Researcher: A lone tyrosine sits among the strands at this site on TsaE, a tRNA threonylcarbamoyladenosine biosynthesis protein from Bacillota. Our binder is a nanobody, numbered sequentially along its chain.

Target: MHREELFSGFAAETQSEEETTALGRALAGCLKKGDRLLLYGEPGAGKTALTRGICQGLGYDDYVTSPTFAIVNQYPARIPVYHFDLYRISPEDLYDIGVEEYLGGDGICIVEWPDGAEDILGEPSIRIGIEKAGECLRRVSILGGKGEGR

Starting nanobody: QVQLVESGGGLVQAGGSLRLSCAASGFTISDFAIGWYRQAPGKEREFVAAIDGSDGSTYYADSVKGRFTISRDNAKNTVYLQMNSLKPEDTAVYYCAVGLNFGPTKERYYVYWGQGTQVTVSS

This is the structural model for those sequences.
């Protein structure tokens, strides 16, 4: 999968958590330092499984869990991954935790539950939506950010 | 390059009809949600109608239900908004947009927007 193909728009179905993780591994090859990914979806849709796959594709095979209470986890992959969960955070609280330091950092930011914080987070590299379409079936849609083109 | 181009706007008498078109390029419309939004002078942009990419489900704002119909022609990669029984309150710039498949009525999930087409309904 090439970055240009991803940024033209991408859609896929996955039939298990393992397939969603495998999609994450494939996406990792399209990512670079400074990328910001916004992940949308209901609880249990597969956002953390996709994040785990991305980390695996970047050479990090250890435990990946949602940082709901910690706000941010750091995974020391080939490119550092900063994994955010904003479920319990108001948009205004993001300034208090210094989110700009991570966004301007040397890694990839993956943000679960970005709803309502998009102005503070800025234009992402990609937006990813994961929709439950059955017990194990998921529909993943991906759109590149405005002006990214590549 | 993702692009959306609206056409079909114009001036129409109350009770009349118009059909808007949204020609898409750079992506396949059946892979994503496509929505219509409108903005009247001095008002916030508001949801009008959407069609879900994967299953073709349609969604409408309460103010247009029964009068407007969203549809698509996948072969032409084009989405339509048929507007019947038009009222002066429908006067606005109408925008087509493409977004993520979940939450097709939520503006925050729409990423690329057309330039808009003016619809004016005279009394």

Modeller: That tyrosine is the target's Y40, which the binder meets with CDR3. All structures and binding effects here are computed estimates awaiting experimental confirmation.

Researcher: Each step modifies the incumbent, the best design so far. What does L to V at position 100, in CDR3, do?

Modeller: The modelled interface holds level, so leucine stays. Leucine rests against the target's Y40, R127, S141 and L143. The shorter valine gives up Y40 but adds I128, G129 and I142, apparently an even trade.

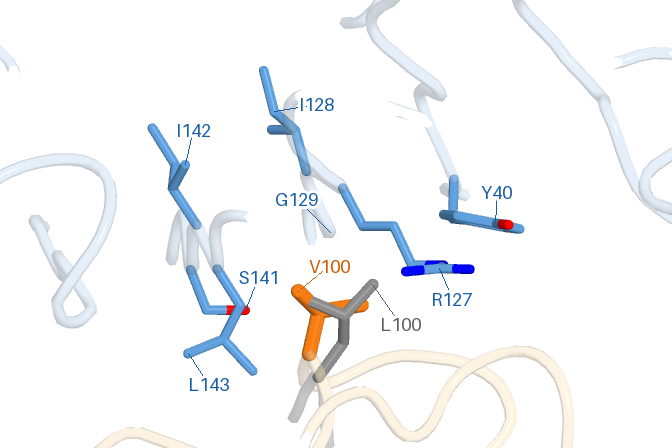
L to V at position 100 near target Y40, R127 and L143, with the old side chain gray, the new one orange and target residues blue. In every panel, a dashed line is a polar contact in that particular model; the text counts only contacts that most of the models share.

Researcher: What about R to K at position 108 with Y to A at position 112, both in CDR3?

Modeller: The calculation strongly disfavors the pair, and we keep neither. The binder's R108 lies against target D115, and its Y112 hydrogen-bonds to the backbone of target G144 and G145. Alanine cannot supply those side-chain bonds, but the variant has no reliable placement and neither replacement is isolated.

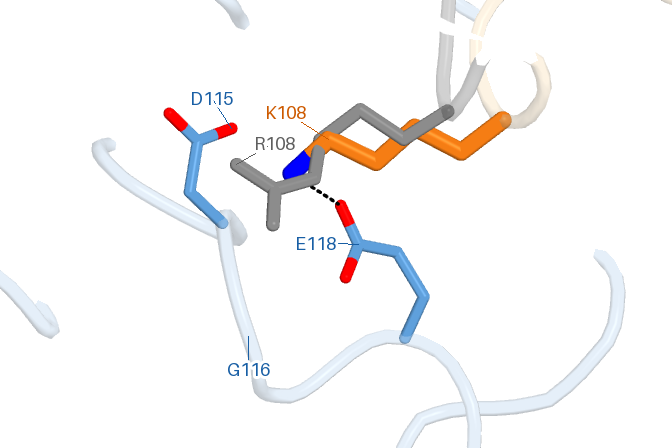
R to K at position 108, with target D115, G116 and E118.

Researcher: And Y to F at position 109, in CDR3?

Modeller: It underperforms in silico and is dropped. The ring still meets target Y40, but without the hydroxyl its hydrogen bond to D115 goes. The binder's N101 also loses a backbone bond to target S141, and its V111 leaves R127, so the hydroxyl's own bond may not be the explanation.

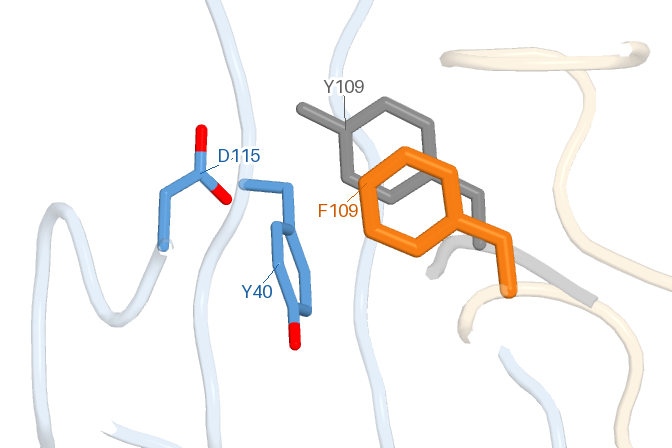
Y to F at position 109, with target Y40 and D115.

Researcher: D to E at position 52, in CDR2?

Modeller: The prediction is essentially unchanged, and aspartate stays. Either residue puts a negative charge near the target's negative E131.

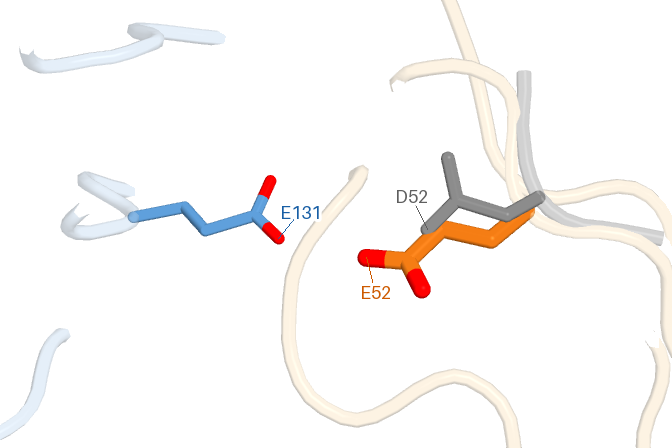
D to E at position 52, with target E131.

Researcher: F to N at position 102, in CDR3?

Modeller: The modelled interface improves, making this the incumbent. Phenylalanine covers target Y40, G41 and G129. Asparagine retains G129 and hydrogen-bonds to the backbone of I130, although the binder's N101 loses its bond to S141. A small amide plausibly suits this exposed stretch of backbone better than a ring.

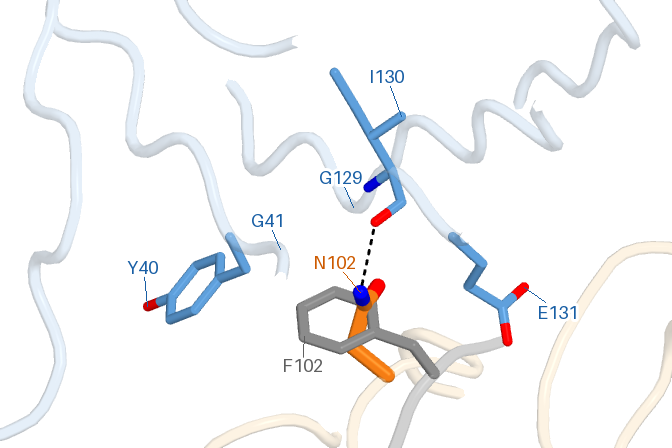
F to N at position 102, with target Y40, G129 and I130.

Researcher: D to H at position 31, in CDR1, with N to F at position 101, in CDR3?

Modeller: They perform about like the incumbent in silico, so neither is adopted. Position 31 exchanges its A11 contact and R139 salt bridge for a backbone hydrogen bond to target R139. Position 101 spreads from target E131 onto Y40, G41, G129 and I130. The binder shifts, and its L100 leaves S141 and L143, perhaps cancelling the gains.

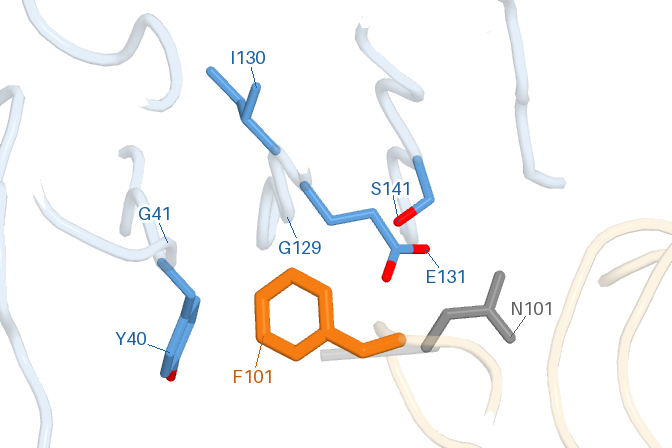
N to F at position 101, with target Y40, G41, I130 and E131.

Researcher: F to H at position 32, in CDR1?

Modeller: This is expected to be a much weaker binder, so phenylalanine remains. Histidine keeps target G9 and L143 but loses S141. Also gone are the binder's D31 salt bridge, its N102 bond to I130 and its L100 contact with S141. The smaller, more polar ring may seat poorly, unsettling both loops.

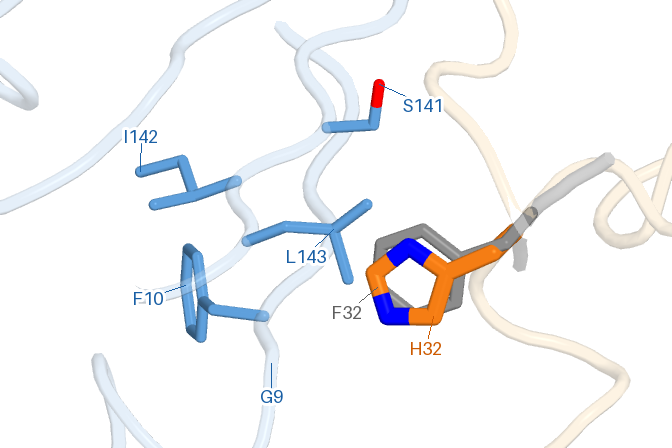
F to H at position 32, with target G9, S141 and L143.

Researcher: G to F at position 99, in CDR3?

Modeller: It is predicted to destabilize the complex severely and is discarded. Glycine only grazes target L143, and the variant cannot be placed with confidence. There may be no room for a ring, or the loop may need glycine's flexibility.

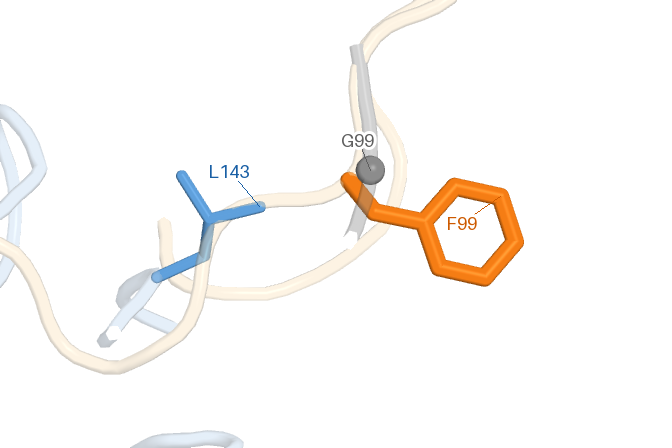
G to F at position 99 beside target L143, with the variant laid onto the earlier design's pose.

Researcher: R to G at position 108 with V to D at position 111, in CDR3?

Modeller: The modelled interface deteriorates, and the incumbent stands. Arginine's salt bridges to target D115 and E118 give way to a backbone hydrogen bond to R127. Aspartate keeps valine's contacts with R127 and L143 and adds a salt bridge to R127, while the binder's L100 loses L143. The new charge pair seems insufficient to cover the losses.

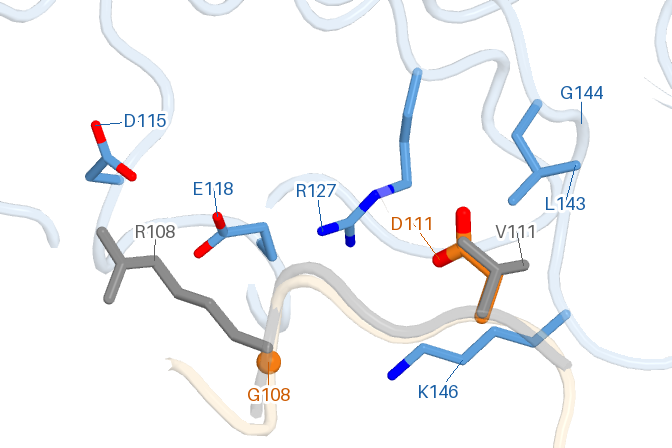
R to G at position 108 and V to D at position 111, with target D115, E118, R127 and L143.

Researcher: G to P at position 99 with L to F at position 100?

Modeller: These underperform badly in silico and are set aside. No dependable binding arrangement emerges. Proline restricts the backbone beside target L143, and phenylalanine adds bulk where leucine fits among Y40, R127, S141 and L143. Either could be responsible.

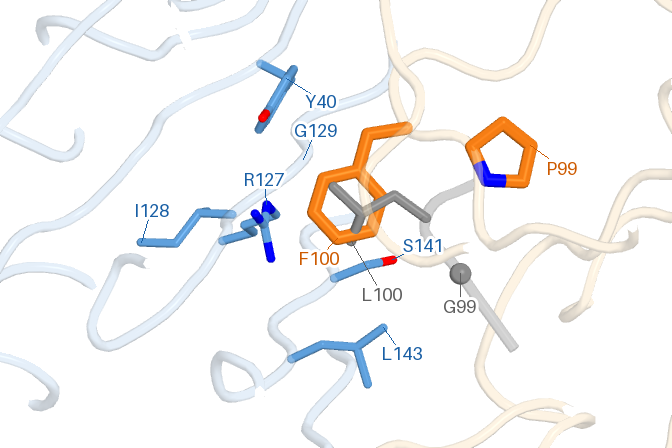
G to P at position 99 and L to F at position 100, with target Y40, R127 and L143.

Researcher: F to R at position 32, again with L to F at position 100?

Modeller: A far weaker binder is expected, so we keep neither. The placement is again too uncertain to read contacts. Both original side chains meet target S141 and L143, and added charge or bulk could disrupt that shared patch.

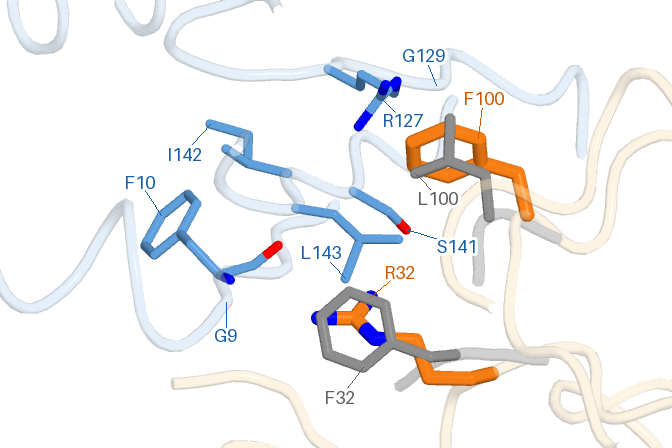
F to R at position 32 and L to F at position 100, with target G9, S141 and L143.

Researcher: G to L at position 26, in CDR1, with Y to L at position 109?

Modeller: The calculation favors this pair, and both enter the incumbent. Position 26 just brushes target S8, before and after. Leucine at 109 keeps Y40 without tyrosine's bond to D115, so that bond appears dispensable. The binder's N101 gains a hydrogen bond to target E131, which may help, but neither replacement can be credited alone.

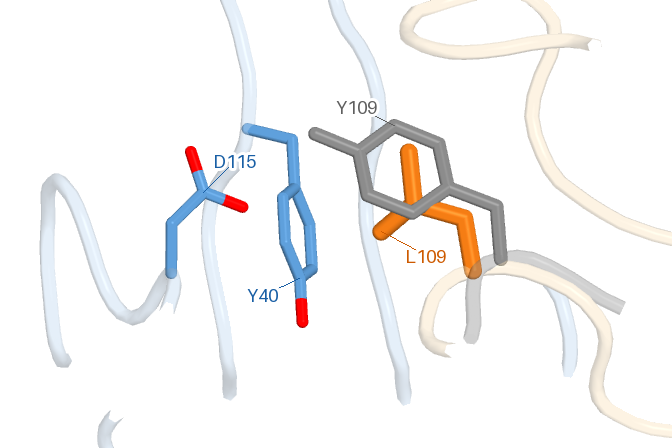
Y to L at position 109, with target Y40 and D115.

Researcher: What about going back, with L to G at position 26 and N to F at position 102?

Modeller: The reversal is predicted to destabilize the complex, so L26 and N102 stay. Position 26 remains marginal to target S8. Phenylalanine touches Y40 and G41 but loses G129 and the I130 hydrogen bond, and the binder's D31 loses a backbone bond to S141. This fits the earlier preference for asparagine, though position 26 may contribute.

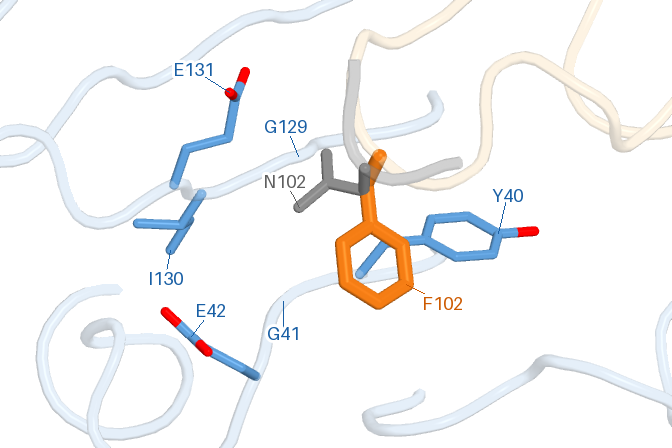
N to F at position 102, with target Y40, G41, G129 and I130.

Researcher: F to Y at position 32 with D to N at position 52?

Modeller: The calculation is indifferent, and the incumbent remains. Tyrosine loses target G9, keeps S141 and L143, and hydrogen-bonds to the backbone of F10 and I142. Asparagine removes the like charge near E131 and scarcely contacts it. The contacts don't explain why this brings no gain.

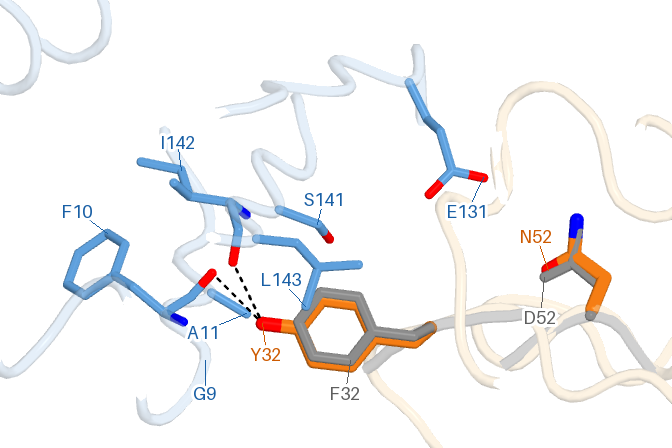
F to Y at position 32 and D to N at position 52, with target F10, E131 and I142.

Researcher: D to F at position 31 with N to P at position 101?

Modeller: Predicted binding hardly moves, so neither is retained. Phenylalanine gives up the salt bridge to target R139 but lies along A11, A12, E13 and R139, keeping the backbone bond to S141. Proline touches E131 without asparagine's hydrogen bond. Broader packing may offset the lost polar contacts.

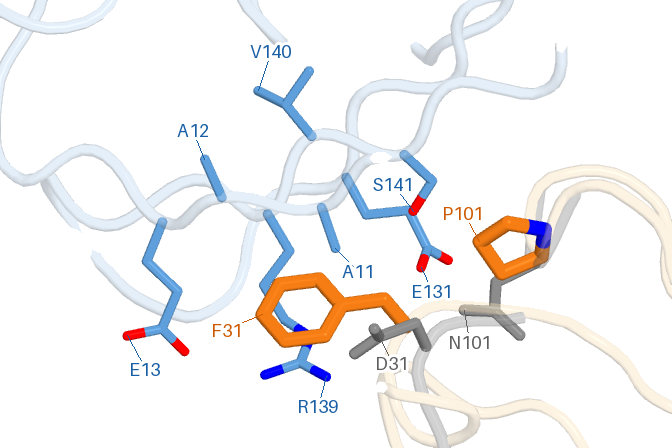
D to F at position 31 and N to P at position 101, with target A11, E13, E131 and R139.

Researcher: Which design is best overall?

Modeller: The one carrying G to L at position 26, F to N at position 102 and Y to L at position 109. It far outperforms the start in silico, with moderate confidence in its modelled interface.

Final nanobody: QVQLVESGGGLVQAGGSLRLSCAASLFTISDFAIGWYRQAPGKEREFVAAIDGSDGSTYYADSVKGRFTISRDNAKNTVYLQMNSLKPEDTAVYYCAVGLNNGPTKERLYVYWGQGTQVTVSS

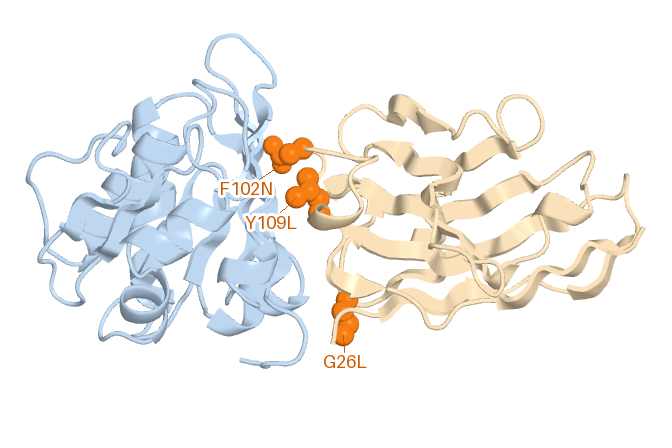
The whole final complex, with the target pale blue, the binder pale orange and side chains that differ from the start as orange spheres.

Researcher: What does this target want from a binder?

Modeller: The predictions favor covering target S141 and L143 with phenylalanine or tyrosine at binder position 32 and leucine or valine at 100, beside glycine at 99. They favor asparagine at 102 for the target's I130 backbone, and leucine at 109 against Y40, tested only alongside leucine at 26. The binder's R108, V111 and Y112 seem worth keeping, for target E118, R127 and G144 respectively, though they change only in pairs. Binder positions 31, 52 and 101 look more permissive.

The calculations argue against histidine at 32 and phenylalanine at 99, 102 or 109. They also disfavor phenylalanine at 100 combined with proline at 99 or arginine at 32.